Side-chain substitutions in a minibinder against an archaeal Longin domain

A tyrosine projects from a helix of the target, an archaeal FUZ/MON1/HPS1 first Longin domain-containing protein, offering an aromatic surface beside the edge of a β-sheet. A 67-residue minibinder is modelled against this site. All structures and outcomes here come from computation rather than measurement.

Target sequence: MPVGILVIRWDNEIGPINEGFYPETLKITNNLLTQVYSSHRYQSLKPGFASIALKNNKVVSFFSGVGQDFISVENYVVALILRRDEKPSKYREVLKTIAAEILEKIPDDTFKSILPNLYDQLAKV

Starting binder: NNEDKDMIRRVVYQTETHRVAYLLIRGKWRVELRLSDDYTIYIDEPMTERAARALALHMARKVRAAQ

The binder's fourth strand pairs with the target's sheet, with backbone hydrogen bonds from binder Thr40 and Tyr42 to target Ala53 and Ser51. The target's helical tyrosine, which also happens to be Tyr42, is covered by binder Leu33, Leu35, Ile41 and Met59. Further along, binder Glu45 forms a salt bridge with target Arg92. Each variant is made from the running best, initially this design, and compared with it. All substitutions are in the binder.

Asp6Glu + Tyr39Met scores below the starting design. Loop position 6 has no lasting contact with the target in either form. On the fourth strand, Met39 still lies against target Gln35, Ile52 and Leu54 but lacks the tyrosine's hydrogen bond to the Gln35 backbone. That loss may outweigh the new hydrogen bonds made by binder Asp38, His58 and Lys62, though the two substitutions cannot be separated.

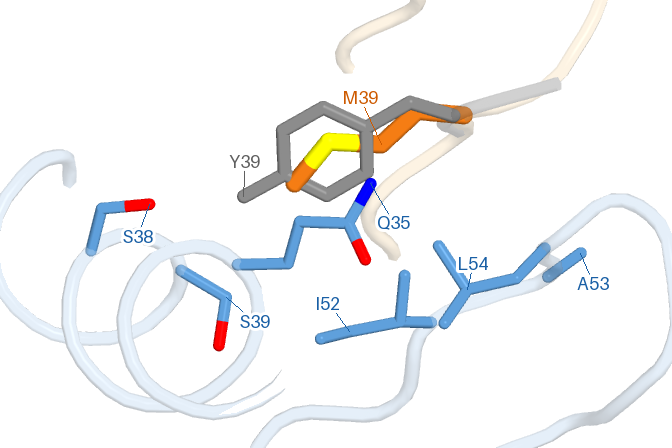
Tyr39Met is shown with the old side chain in gray, the new one in orange, and target residues including Gln35, Ile52 and Leu54 in blue. Each close-up shows one of several predicted models, with close polar atoms joined by dashes; the text goes by what most predictions agree on, which may be fewer bonds.

Leu35Gly + Tyr39Thr underperforms in silico, and the binder cannot be placed reliably. Glycine removes the third-strand side chain that met target Tyr42, while threonine has much less reach than the ring that lay against target Ile52 and Leu54. Together they probably remove too much nonpolar surface.

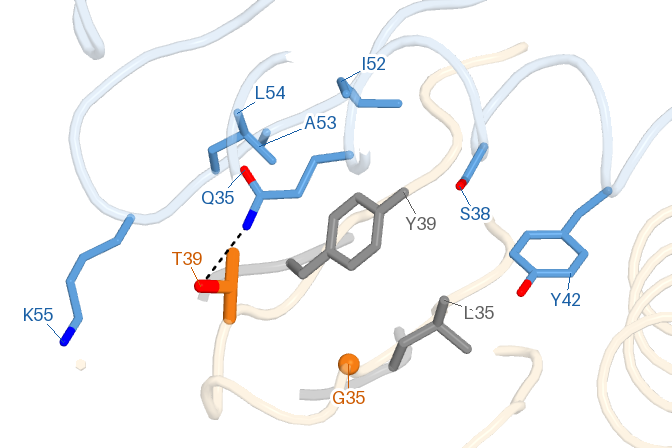
Leu35Gly + Tyr39Thr appears with target Gln35, Tyr42, Ile52 and Leu54.

Tyr42Thr scores far above the starting design and becomes the running best. This fourth-strand position keeps its backbone hydrogen bond with target Ser51, and the gains appear elsewhere: binder Ile43 now touches target Ala50, and binder His58 rests against target Gln43 and hydrogen bonds to its backbone. Threonine branches at its β-carbon and favors extended conformations, so it may help the pairing strand settle.

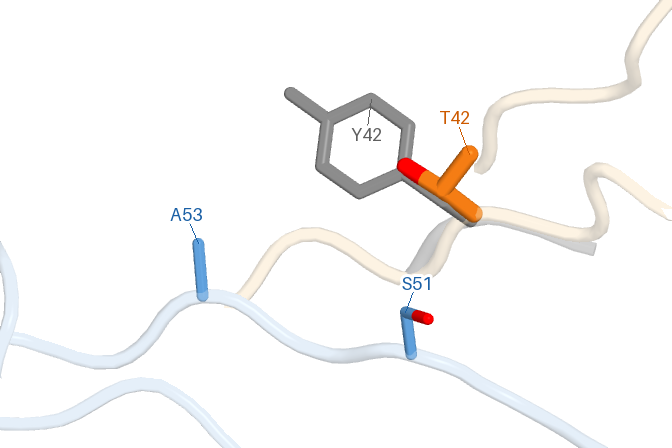
Tyr42Thr is drawn beside target Ser51 and Ala53.

With Leu55Tyr, the modelled interface deteriorates sharply. Leu55, on the binder's helix, only grazes target Gln43, whereas tyrosine presses against it and bonds to its backbone. However, binder Ile43 leaves target Ala50, and binder Glu45 and His58 lose their hydrogen bonds to the target backbone. The larger ring seems to win its contacts at the expense of others.

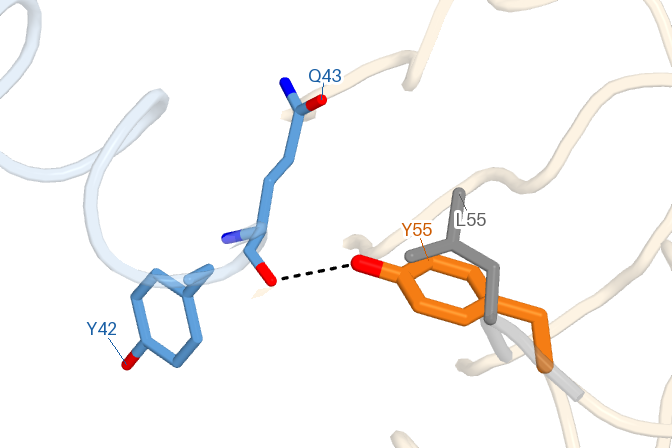
Leu55Tyr is shown near target Tyr42 and Gln43.

Glu45Gln scores about level with the running best and is not kept. In the loop after the pairing strand, glutamate touches target Phe49, bonds to its backbone and pairs with the charge of target Arg92. Neutral glutamine merely rests against Arg92. These polar interactions apparently add little overall, as is common where water competes for them.

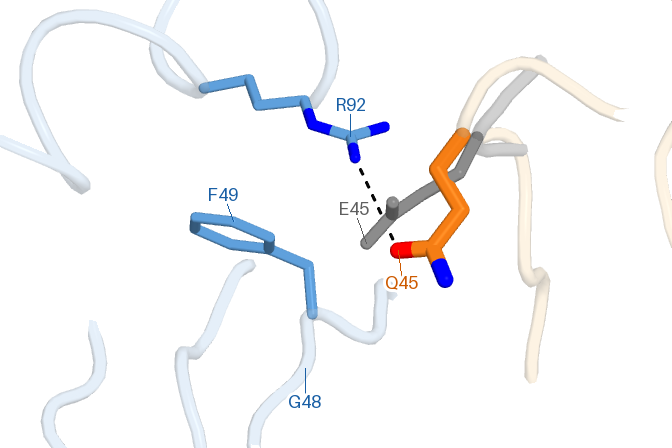
Glu45Gln appears with target Gly48, Phe49 and Arg92.

Lys62Phe scores below the running best. Both side chains reach from the binder's helix to target Tyr42, so the contacts do not explain the decline. Lysine's flexible carbon chain can itself lie along an aromatic ring, and a rigid phenyl group need not fit better.

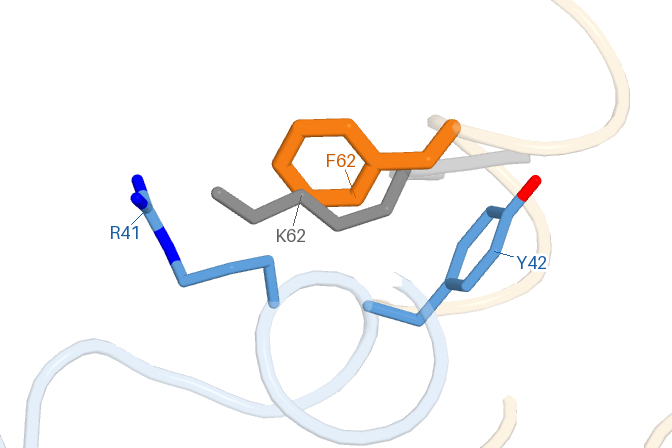
Lys62Phe is drawn beside target Arg41 and Tyr42.

Ile25Val leaves the modelled interface essentially unchanged, and Ile25 stays. Neither residue makes a persistent target contact from this second-strand position, which probably explains why trimming a carbon matters so little.

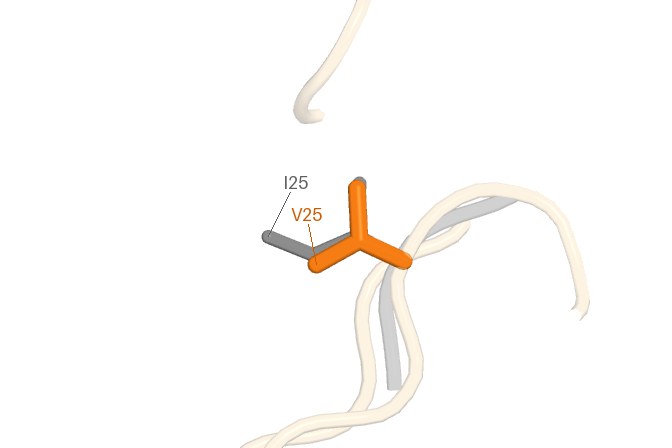
Ile25Val is shown with no target residue close enough to draw.

Tyr39Phe + Thr42Tyr underperforms by a wide margin in silico. Phenylalanine preserves the packing against target Gln35, Ile52 and Leu54 but has no hydroxyl to bond to the Gln35 backbone. Restoring binder Tyr42 keeps the strand pairing, yet the packing gained with threonine, against target Ala50 and Gln43, disappears. The reversal alone could account for much of the drop, leaving the hydroxyl's value uncertain.

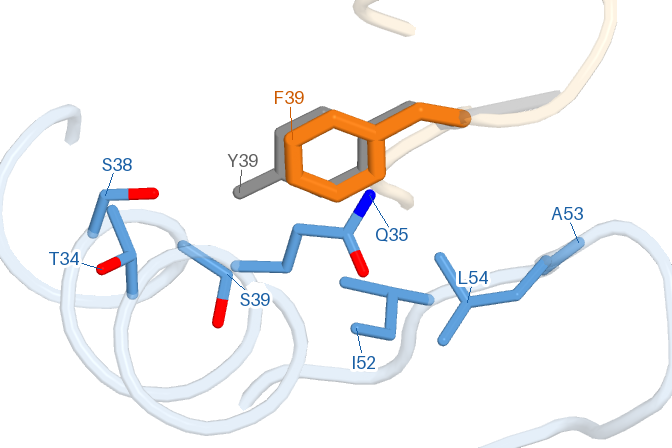
Tyr39Phe appears among target Gln35, Ser39, Ile52 and Leu54.

Asp38Ala + Tyr39Ser scores far below the running best. Alanine gives up the loop's contact with target Lys55, and serine only brushes target Gln35, leaving Ile52 and Leu54. The binder also slips along the sheet: target Ala53 now pairs with binder Thr42 instead of Thr40, and binder Leu35 and Ile41 come away from target Tyr42. The original side chains may help hold the strand in register.

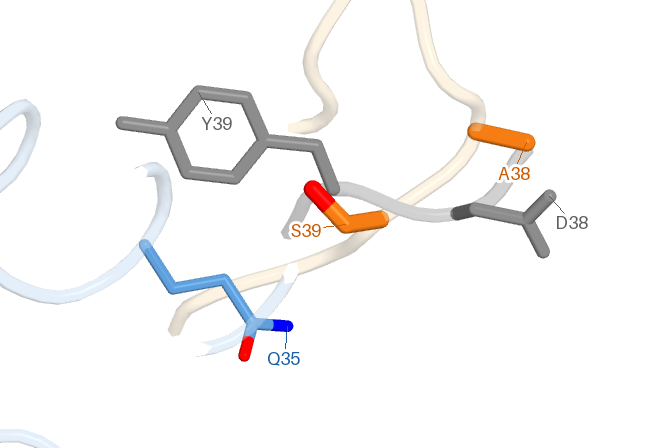
Asp38Ala + Tyr39Ser is shown near target Gln35, with the earlier binder superimposed on the variant's pose.

The modelled interface under Leu55Val deteriorates greatly. The shorter side chain loses leucine's light touch on target Gln43, and binder Ile43 again parts from target Ala50. These changes seem small for such an effect. Since tyrosine also fares poorly, leucine's shape may matter for seating the binder's helix against its own sheet.

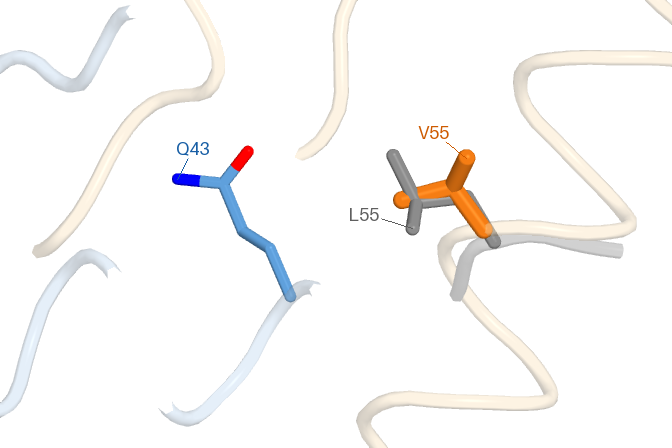
Leu55Val is drawn with target Gln43.

Glu45Asp + Met59His underperforms the running best in silico. Aspartate retains the salt bridge with target Arg92 and the bond to the target Phe49 backbone. On the helix, His59 adds a hydrogen bond to the backbone of target Tyr42 but lacks methionine's contact with target Gln43. Binder His58 also leaves Gln43, and binder Ile43 leaves target Ala50. The lost packing may be the cost, though neither substitution is tested alone.

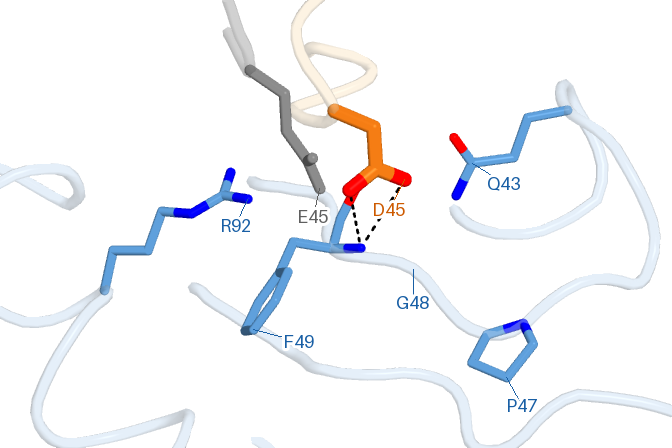
Glu45Asp appears beside target Gly48, Phe49 and Arg92.

With Leu33Ala + Leu35Ile, the modelled interface improves, and both substitutions join Thr42 in the running best. Both third-strand leucines touched target Tyr42; now Ile35 maintains contact while Ala33 does not. Binder Tyr39 also gains a hydrogen bond to the backbone of target Ser39. Less bulk beside a strand-favoring isoleucine may let the sheet sit more comfortably, but the credit belongs to the pair.

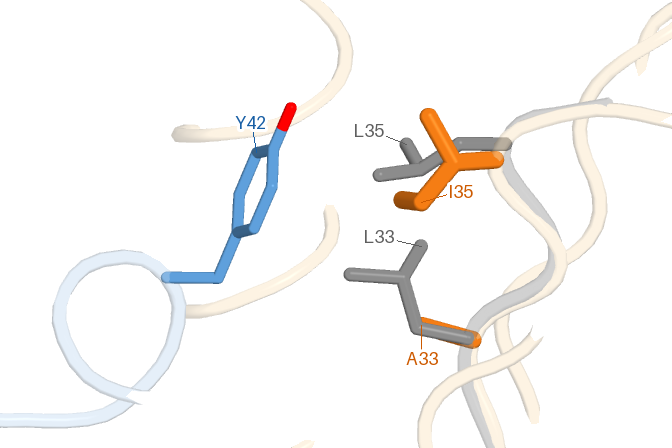
Leu33Ala + Leu35Ile is shown with target Tyr42.

Asp37Glu + Arg50Ala scores about the same as the running best and is not carried forward. Loop position 37 and helix position 50 form no stable target contacts before or after, so even removing a positive charge appears to matter little.

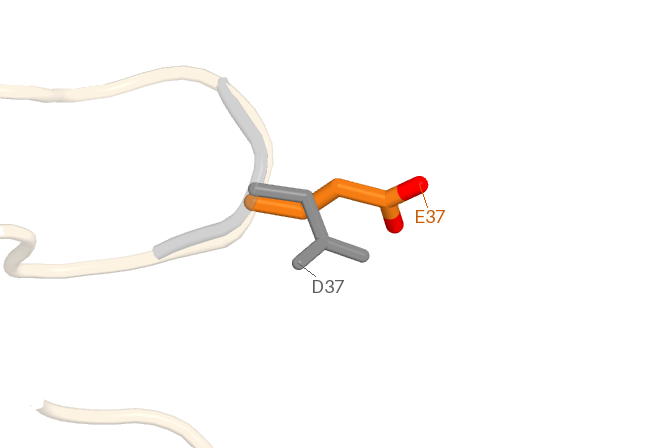
Asp37Glu is shown with no target residue near enough to include.

Ile35Ser underperforms severely in silico, leaving no dependable model of the complex. Isoleucine supplied a hydrophobic surface for target Tyr42, which small, polar serine is unlikely to replace. This single substitution supports what the earlier glycine variant could only suggest: position 35 seems to need nonpolar bulk.

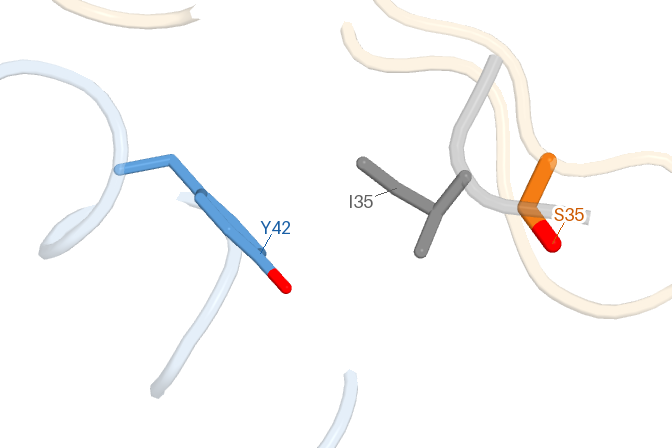
Ile35Ser appears beside target Tyr42, with the variant overlaid on the earlier design's pose.

Asp38Gly + Ile41Lys scores far below the running best, and its placement on the target is uncertain. Asp38 had touched target Lys55 and shared a backbone hydrogen bond with it, while Ile41 sat among target Ser39, Tyr42 and Ile52. Lysine would bring a charge into that largely nonpolar space, and glycine may loosen the loop. Either could contribute.

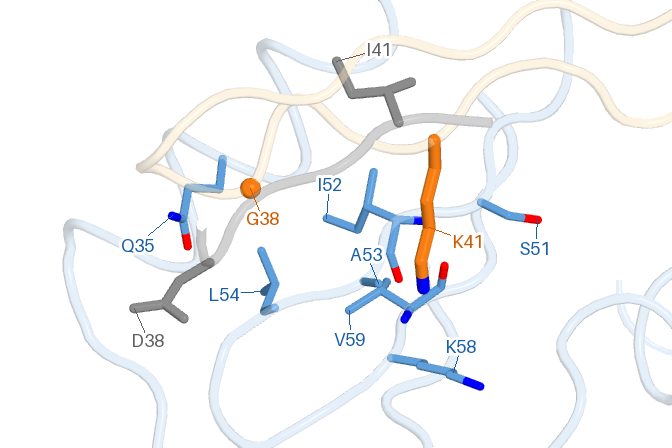
Asp38Gly + Ile41Lys is overlaid on the earlier design's pose, near target Gln35, Ile52 and Leu54.

For Thr40Tyr + Ile41Gln, the modelled interface deteriorates drastically, with no trustworthy arrangement of the two proteins. Thr40 paired with target Ala53 through its backbone, which tyrosine could in principle also do. However, the strand loses two β-branched residues, and a polar group again replaces the isoleucine facing target Tyr42 and Ile52. Both are plausible causes.

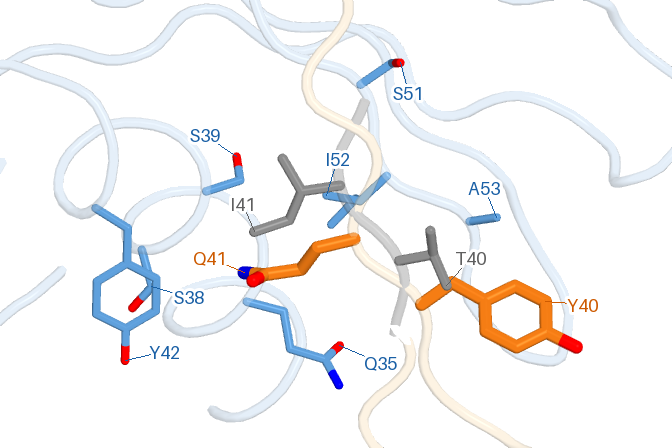
Thr40Tyr + Ile41Gln is drawn with target Ser39, Tyr42, Ile52 and Ala53.

Tyr39Phe + Leu55Ala scores below the running best. Phe39 keeps the ring's packing but loses the hydrogen bonds to the backbone of target Gln35 and Ser39. Ala55 no longer reaches target Gln43, and the binder also loses Ile43's contact with target Ala50 and Glu45's bond to target Phe49. The decline is milder than with valine at position 55 in an earlier design, so side-chain size alone is unlikely to explain that position.

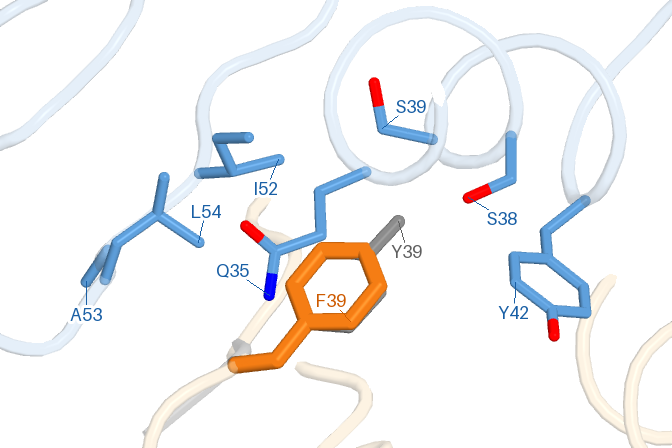
Tyr39Phe is shown among target Gln35, Ser39, Ile52 and Leu54.

The best design overall carries Leu33Ala + Leu35Ile + Tyr42Thr. It scores far above the start, and its interface is predicted with confidence.

Final binder: NNEDKDMIRRVVYQTETHRVAYLLIRGKWRVEARISDDYTITIDEPMTERAARALALHMARKVRAAQ

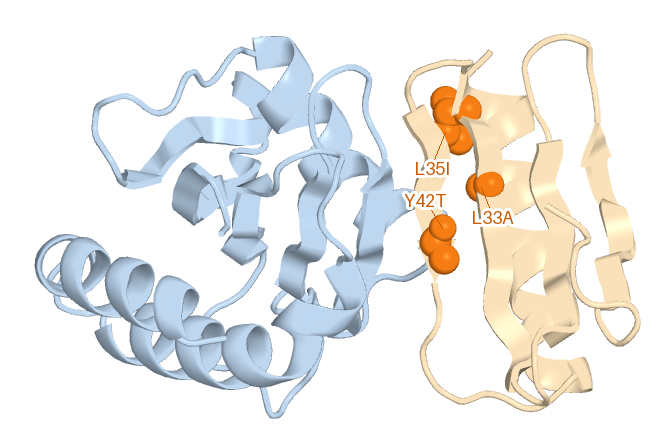
The final complex has the target in pale blue, the binder in pale orange, and the side chains from Leu33Ala + Leu35Ile + Tyr42Thr as orange spheres.

The predictions favor a binder whose edge strand pairs in register with target Ser51 and Ala53, with threonine rather than tyrosine at binder position 42. Around target Tyr42 they favor branched hydrophobic side chains, binder Ile35 and Ile41, supported by Met59, Lys62 and Val63 from the helix. Binder position 33 can be small when accompanied by Ile35.

Tyrosine is preferred at binder position 39, where it combines packing against target Gln35, Ile52 and Leu54 with hydrogen bonds to the target helix, although it is never replaced alone. Leucine is preferred at position 55, and the higher-scoring designs keep binder Ile43 against target Ala50 and binder His58 against target Gln43. The charge at binder position 45 appears dispensable.

For predicted binding, the changes to avoid are tiny or polar residues at binder position 35, aromatic rings at 55 or 62 and, on the evidence of paired substitutions, small residues at 39 and polar or charged ones at 41. A new hydrogen bond is no guarantee of a better modelled interface when existing contacts are lost along with it.